Designing a minibinder against a mycobacterial head-tail adaptor protein

The target is a head-tail adaptor protein from Mycobacterium avium complex. Its site spans several strands, neighboring loops and the N-terminal segment.

Target sequence: MPQNPGALAITFNPPGDFVVDKYHTVPASEGASPFTQVGCTKQPISVRDKIDNTAYSEATHKIYTPYNTNTAQISAEWTAVYNGISYRVMGIEITPDDWGRIDFCRFICKQQEG

Starting design: EDEFWAQYSNPEAFREFFEQMIEFVRRDNPDEAMVEQARRDFREQFREFLEELERRRRRRLRN

Co-folded model of the target and the binder:
């Protein structure tokens, strides 16, 4: 049976440190493993986002996710893969803690060229 | 994969998550078209979540 988890399932891969060659090794406890997160949405980056932070001048998209033990591992240079398209994480913003509220992550990303 | 589904294993919890995520997106995006895109994404995901939950229940109840 084909296992298509549906729209908005996004796979997050740590930066290539889990691909071992003779010169790159990262301990598994230090490097996170790839995982797939559901409950995400993706939006194009807005002009306001770029005006508010010039470091995002090359960003193309922003990805919203739940905040949990998996998404808390994501940092810059991770790659999000959605529908066969890769997005490199440039920036991470987490909602402030609120009592009784669900926390979310916002990742500022640049689409990789296909 | 399992953490999100364990956290939102019933439809009511998923609906509450959906409502709060939309509010977060709205705060971040004043353009209603962007908010509506997020609503569509979550409606599709909710439908697929219910279908997947049903498939898992059927497999486990086969015996």
């Amino acid at each position: 049976m084909p296992q298509n988890p549906g729209a908005l399932a996004i796979t997050f891969n740590p930066p290539g440190d889990f691909v071992v060659d003779k010169y790159h090794t990262v301990p598994a406890s230090e490097g996170a493993s790839p995982f797939t997160q559901v409950g995400c949405t993706k939006q194009p980056i807005s002009v306001r986002d770029k005006i508010d932070n010039t470091a995002y001048s090359e960003a193309t998209h922003k990805i919203y996710t739940p905040y949990n033990t998996n998404t808390a591992q994501i940092s810059a240079e991770w790659t999000a893969v959605y529908n066969g398209i890769s997005y490199r994480v440039m920036g991470i913003e987490i909602t402030p803690d609120d009592w009784g509220r669900i926390d979310f992550c916002r990742f500022i990303c640049k689409q990789q060229e296909g | 994969e399992d953490e999100f589904w364990a956290q939102y294993s019933n439809p009511e919890a998923f609906r509450e998550f959906f409502e709060q995520m939309i509010e977060f997106v709205r705060r971040d995006n004043p353009d209603e078209a962007m908010v509506e895109q997020a609503r569509r994404d979550f409606r599709e995901q909710f439908r697929e979540f219910l279908e997947e939950l049903e498939r898992r229940r059927r497999r486990r109840l086969r015996n």

The 63-residue binder begins with a loop, followed by two helices. Helix 1 lies against target Tyr64 and Phe104, and helix 2 against target Leu8 and Thr41. All structures are computed, and each effect described comes from a prediction of the interface rather than a measurement. Every candidate alters the best design so far, called the incumbent, and is compared with it.

The first candidate, F4P/F17H/E52Y, is predicted to bind more tightly and becomes the incumbent. Binder Pro4 keeps only target Val38 among its former partners, His17 on helix 1 keeps target Pro66 and Phe104, and Tyr52 makes no steady contact. The binder shifts, bringing its Phe18 and Met21 against target Gly39. Smaller side chains may permit this closer seating, though no single change can be credited.

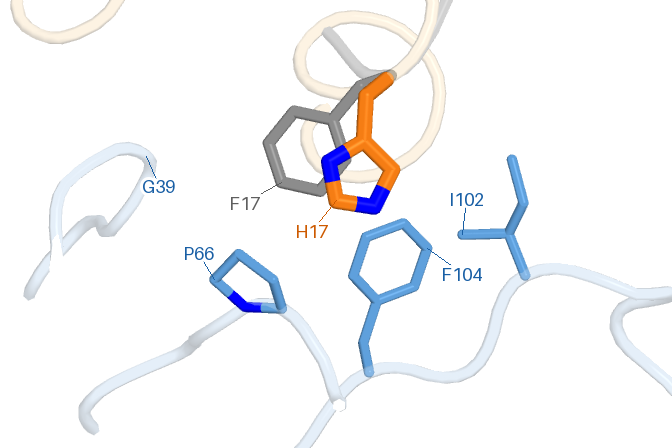
F17H near target Gly39, Pro66, Ile102 and Phe104, with the old side chain gray, the new one orange and target residues blue. These views use one predicted model apiece and draw its polar contacts as dashes; the description keeps to bonds found in a majority of the models.

F18L/F24D/E44K is predicted to bind much more weakly, with no reliable placement on the target. In the incumbent, binder Phe18 touches target Gly39, Phe24 rests on target Tyr64 and Phe104, and Glu44 meets target Leu8. Burying aspartate against two aromatic rings is a likely cost.

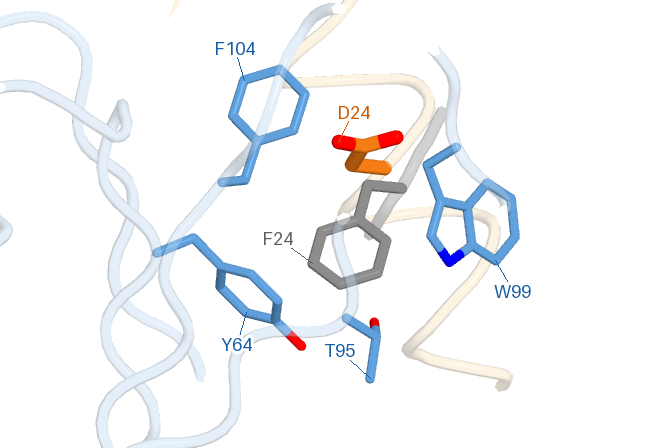
F24D laid onto the earlier pose, beside target Tyr64 and Phe104.

With Q20R/F24L, predicted binding is tighter, and both changes are kept. Binder Arg20 lies against target Phe104 as glutamine did, but adds a salt bridge to target Asp103. Leu24 preserves the packing on target Tyr64 and Phe104, so an aromatic ring is evidently optional here.

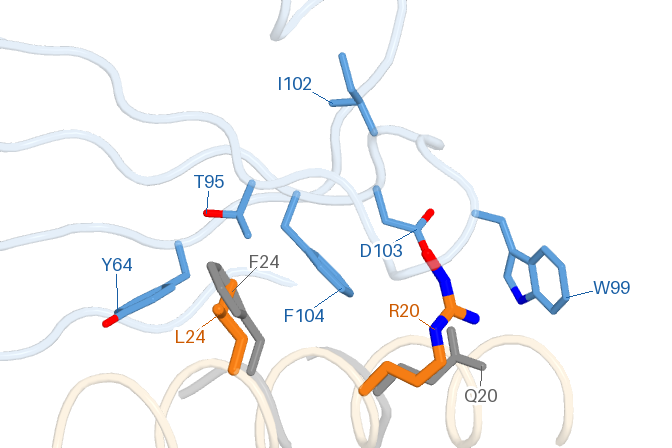
Q20R and F24L with target Tyr64, Asp103 and Phe104.

Y8T/R20A/Q37E is predicted to bind far more weakly. Binder Ala20 still touches target Phe104 but cannot pair with Asp103, a plausible source of the loss. In the binder's opening loop, Thr8 gives up tyrosine's faint contacts, while on helix 2 Glu37 only grazes target Lys42, Gln43 and Pro44.

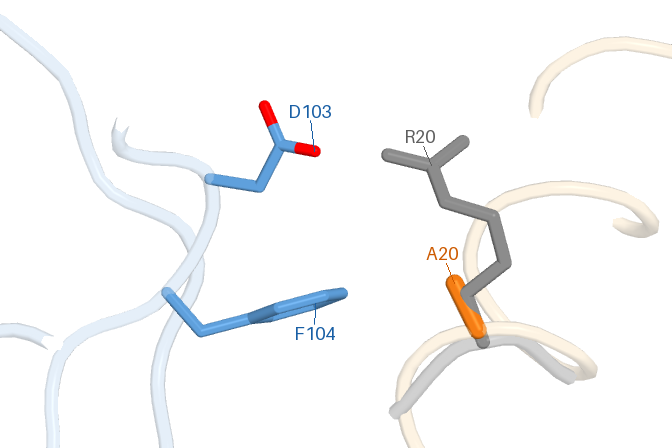
R20A beside target Asp103 and Phe104.

E48V/R56E leaves predicted binding about the same, so the incumbent stays. On helix 2, Glu48 touches target Gly6 and hydrogen-bonds to the backbone of Ala7; valine instead leans on target Leu8. One contact may offset the other. Binder position 56 has no steady partner in either form.

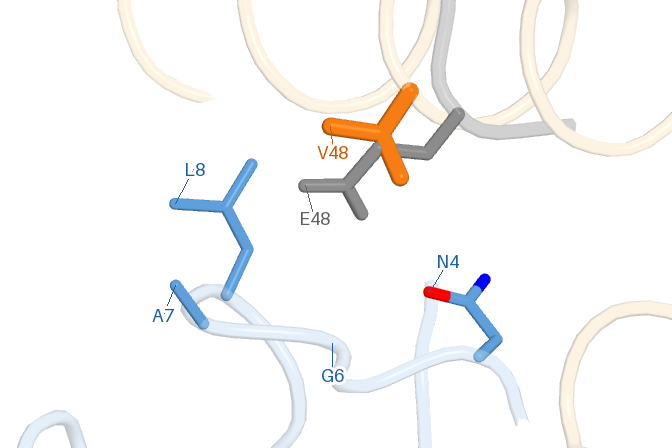
E48V near target Gly6, Ala7 and Leu8.

For L24N/E48M/E51A, the prediction is much weaker binding and no dependable pose. Asparagine replaces the binder leucine that covers target Tyr64 and Phe104, suggesting that even an uncharged polar group suits this patch poorly. Methionine also removes the side chain bonded to target Ala7, whereas binder Glu51 has no lasting contact to lose.

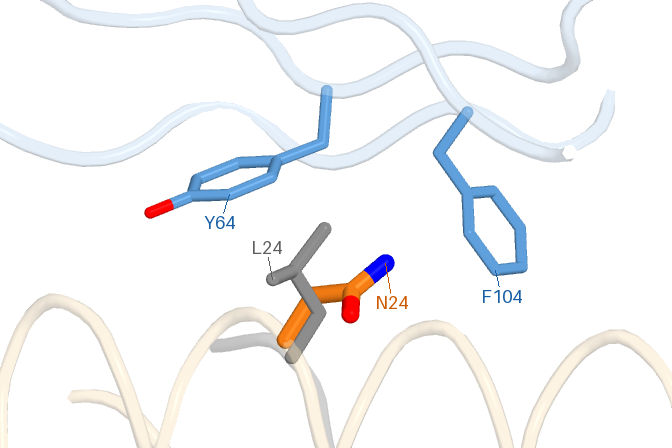
L24N laid onto the earlier pose, against target Tyr64 and Phe104.

E3S/P30V is predicted to bind about as tightly as the incumbent and is set aside. Neither binder loop position holds a steady contact before or after.

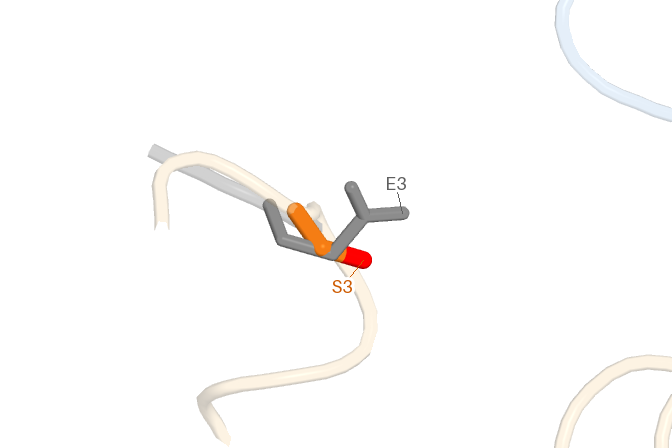
E3S, with no target residue close enough to draw.

E1S/M34N is predicted to bind more tightly and takes over as incumbent. Binder Ser1, like the glutamate before it, has no steady partner. On helix 2, Asn34 keeps the backbone hydrogen bond to target Gln43 and trades methionine's packing for a further hydrogen bond. Pairing two amides may account for the gain.

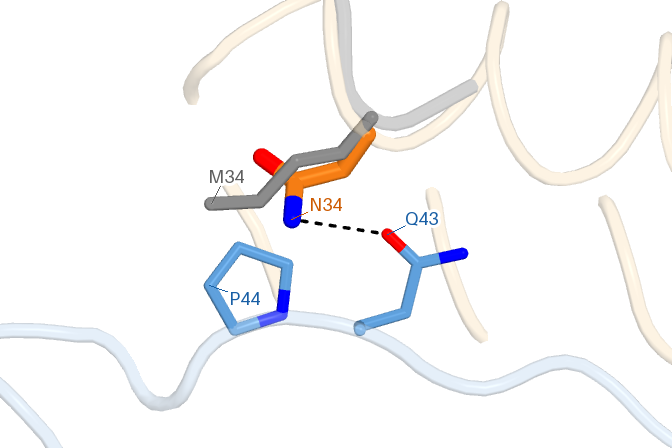
M34N beside target Gln43 and Pro44.

R20T/M21A yields far weaker predicted binding, and the binder cannot be placed with confidence. In the incumbent, Met21 reaches target Cys40, Thr41, Tyr64, Thr65 and Phe104, a space alanine probably leaves hollow. Threonine also forfeits the charge that pairs with target Asp103, so either change could be responsible.

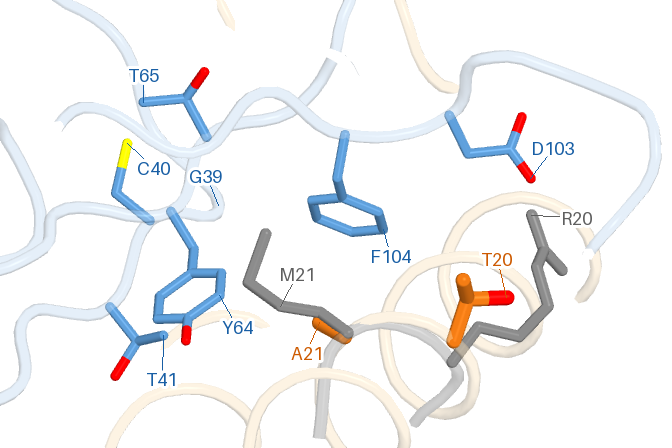
R20T and M21A among target Cys40, Thr41, Tyr64, Asp103 and Phe104.

E3W/Q37A makes little difference to predicted binding and is not kept. Where binder Glu3 only brushes target Gln3, tryptophan spreads across target Pro2 through Pro5. Binder Ala37 loses a faint contact with target Lys42. Added contact with a chain end, which may be mobile, need not help.

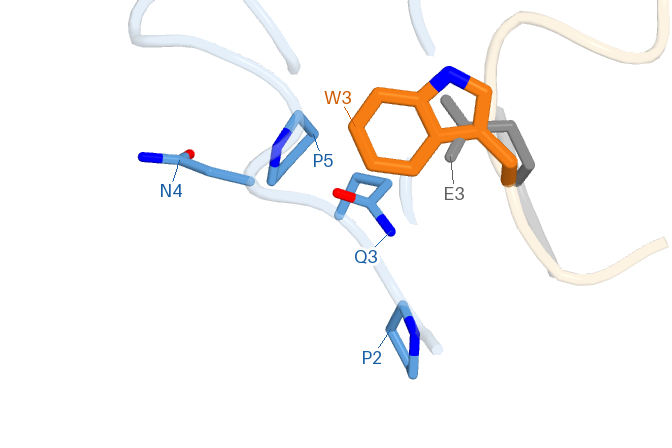
E3W along target Pro2, Gln3, Asn4 and Pro5.

A38V/E48D is predicted to bind more weakly. On helix 2, Val38 presses on target Thr41, which alanine scarcely reaches, and the shorter Asp48 loses the hydrogen bond to target Ala7. Binder Phe14, Phe18 and Met21 each lose a contact too. Since valine at 48 does without that bond, crowding at 38 or a poorly placed carboxylate seems a better explanation.

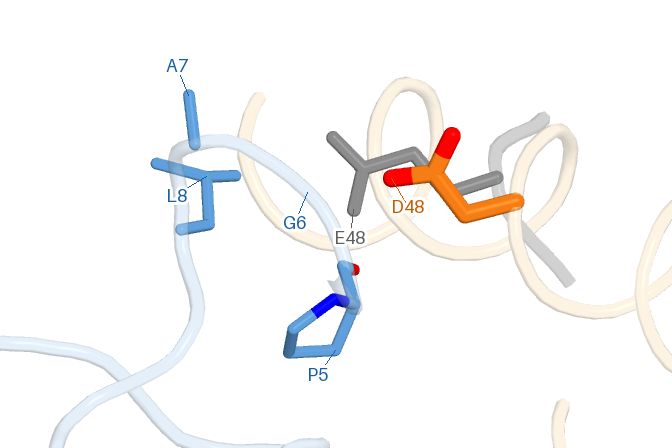
E48D near target Pro5, Gly6 and Ala7.

F18Y/Q37E/E48D weakens predicted binding greatly. Binder Phe18 sits snugly on target Gly39 and Cys40, but tyrosine only skims them, perhaps because its hydroxyl lacks room. Binder Glu37 again grazes the strand around target Gln43, and Asp48 exchanges the Ala7 bond for contact with target Leu8.

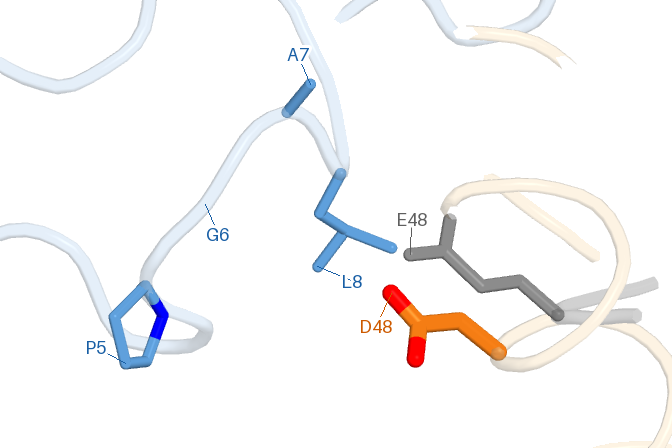
E48D with target Gly6, Ala7 and Leu8.

L24D/E48L is predicted to bind much more weakly and finds no convincing pose. Leucine at binder position 48 cannot bond to target Ala7, but the likelier problem is aspartate replacing the leucine on target Tyr64 and Phe104. Every polar substitution at 24 so far accompanies a large loss, though always alongside other changes.

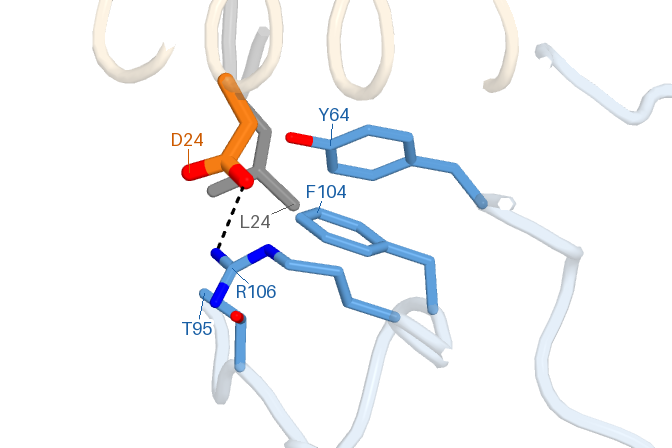
L24D with target Tyr64, Thr95, Phe104 and Arg106.

Predicted binding is also far weaker with F14D/A38Q/E44D. Binder Asp14 loses phenylalanine's contact with target Gly39, and Asp44 no longer reaches target Leu8. Binder Gln38 gains a hydrogen bond to target Gln43, but the pose moves, and binder Phe18 and Met21 leave target Cys40. The new bond apparently cannot repay the lost packing.

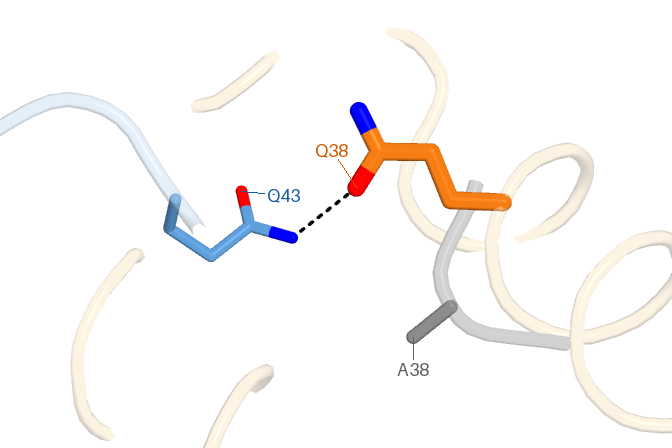
A38Q beside target Gln43, with the old binder laid onto the new pose.

A6D/D41E/E48V is predicted to bind more tightly, and all three changes are carried forward. Binder Glu41, on helix 2, retains aspartate's contacts with target Leu8 and Thr41 and adds hydrogen bonds to target Tyr82 and the backbone of Lys42. Binder Asp6 has no steady partner, and Val48 rests on target Gly6 without the Ala7 bond. Glutamate's longer reach is the likeliest benefit, although it is not tested alone. Binder Asn34 loses its extra bond to target Gln43, so that bond appears dispensable.

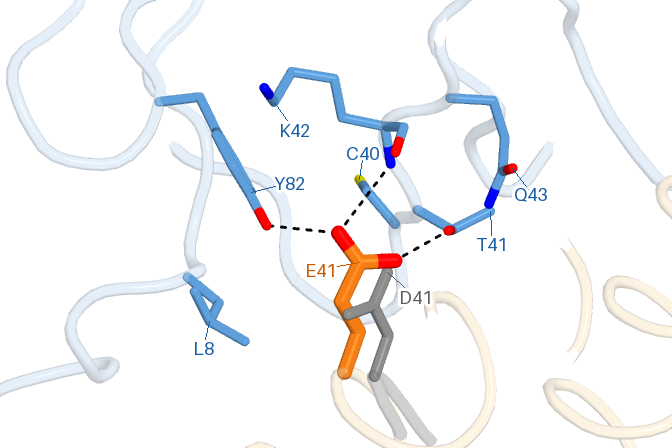
D41E among target Leu8, Thr41, Lys42 and Tyr82.

M21W/A38T is predicted to bind far more weakly, with no trustworthy pose. Binder Met21 fits between target Gly39 to Thr41 on one side and Tyr64, Thr65 and Phe104 on the other, where a rigid tryptophan may be too large. Threonine also adds bulk where binder Ala38 lies near target Thr41 and Gln43.

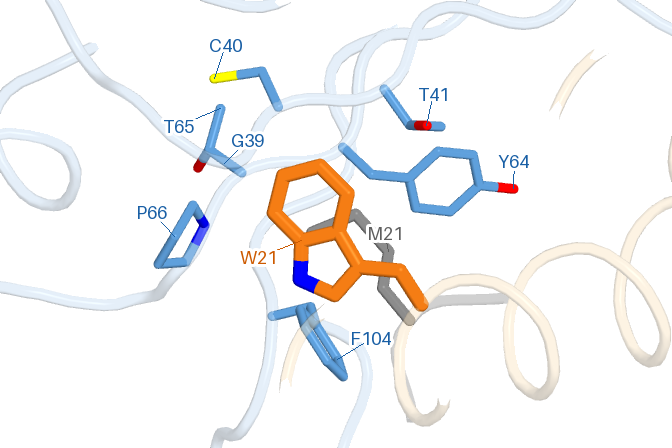
M21W among target Gly39, Cys40, Thr41, Tyr64 and Phe104.

With D28Q/Y52V, predicted binding is essentially unchanged, and the incumbent stands. On helix 1, Gln28 still hydrogen-bonds to target Tyr64 and replaces the salt bridge to Arg106 with a hydrogen bond. Binder Val52 loses tyrosine's contact with target Gln3, while Asn29 gains bonds to target Lys62 and Tyr64. Neutral polar contacts may thus substitute for the charge.

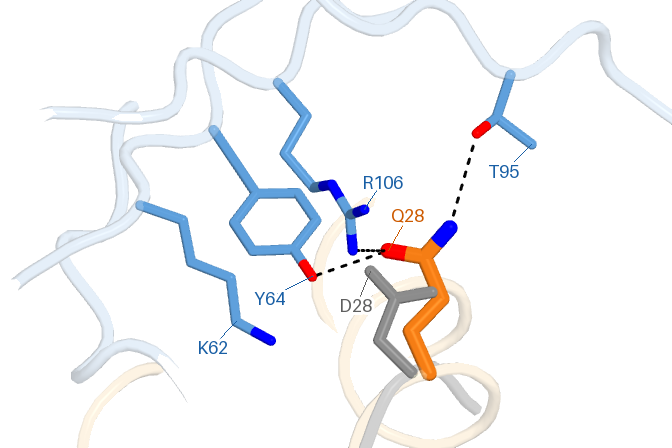
D28Q near target Lys62, Tyr64 and Arg106.

W5Y/R20E/Q45N is predicted to bind much more weakly. Binder Glu20 still touches target Phe104 but puts a negative charge near Asp103 in place of the salt bridge. Binder Asn45 keeps target Leu8 yet loses glutamine's bonds to the backbone of Gly39 and Cys40, and Tyr5 keeps target Val38 but loses the bond to Pro5. All three may contribute.

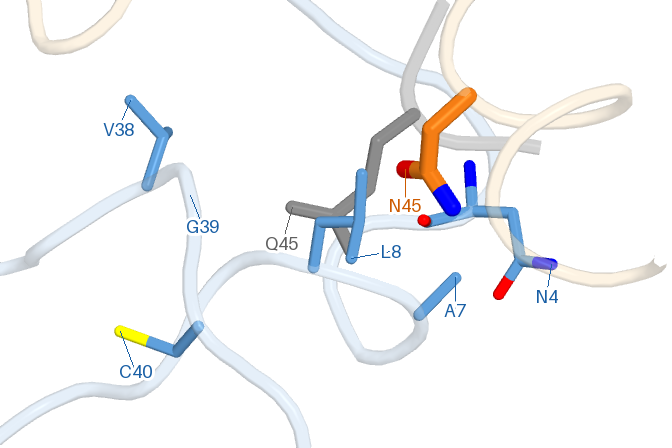
Q45N near target Leu8, Gly39 and Cys40.

The best design is therefore the incumbent produced by A6D/D41E/E48V, which also carries F4P/F17H/E52Y, Q20R/F24L and E1S/M34N. It is predicted to bind far more tightly than the starting design, with a confidently modelled interface.

Final design: SDEPWDQYSNPEAFREHFERMIELVRRDNPDEANVEQARREFREQFRVFLEYLERRRRRRLRN

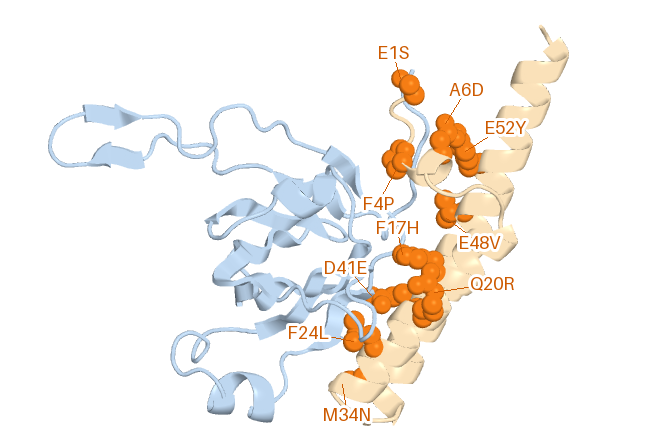
The final complex, with the target pale blue, the binder pale orange and side chains that differ from the start as orange spheres.

For this target, the predictions favor a hydrophobic face on helix 1: methionine at binder position 21, leucine or phenylalanine at 24 against target Tyr64 and Phe104, and phenylalanines at 14 and 18 over target Gly39. Around that core they favor arginine at binder position 20 for target Asp103, and aspartate or glutamine at 28 for target Tyr64 and Arg106. On helix 2 they favor asparagine at 34 beside target Gln43, a small residue at 38, and side chains long enough to reach their partners: glutamate at 41 for target Thr41, Lys42 and Tyr82, and glutamine at 45 for the backbone of target Gly39 and Cys40.

The predictions disfavor polar residues at binder position 24, much smaller or larger ones at 21, loss of the positive charge at 20, added bulk at 38, glutamate at 37 and aspartate at 48. Because these changes come in combinations, the patterns that recur across candidates are the firmest guides.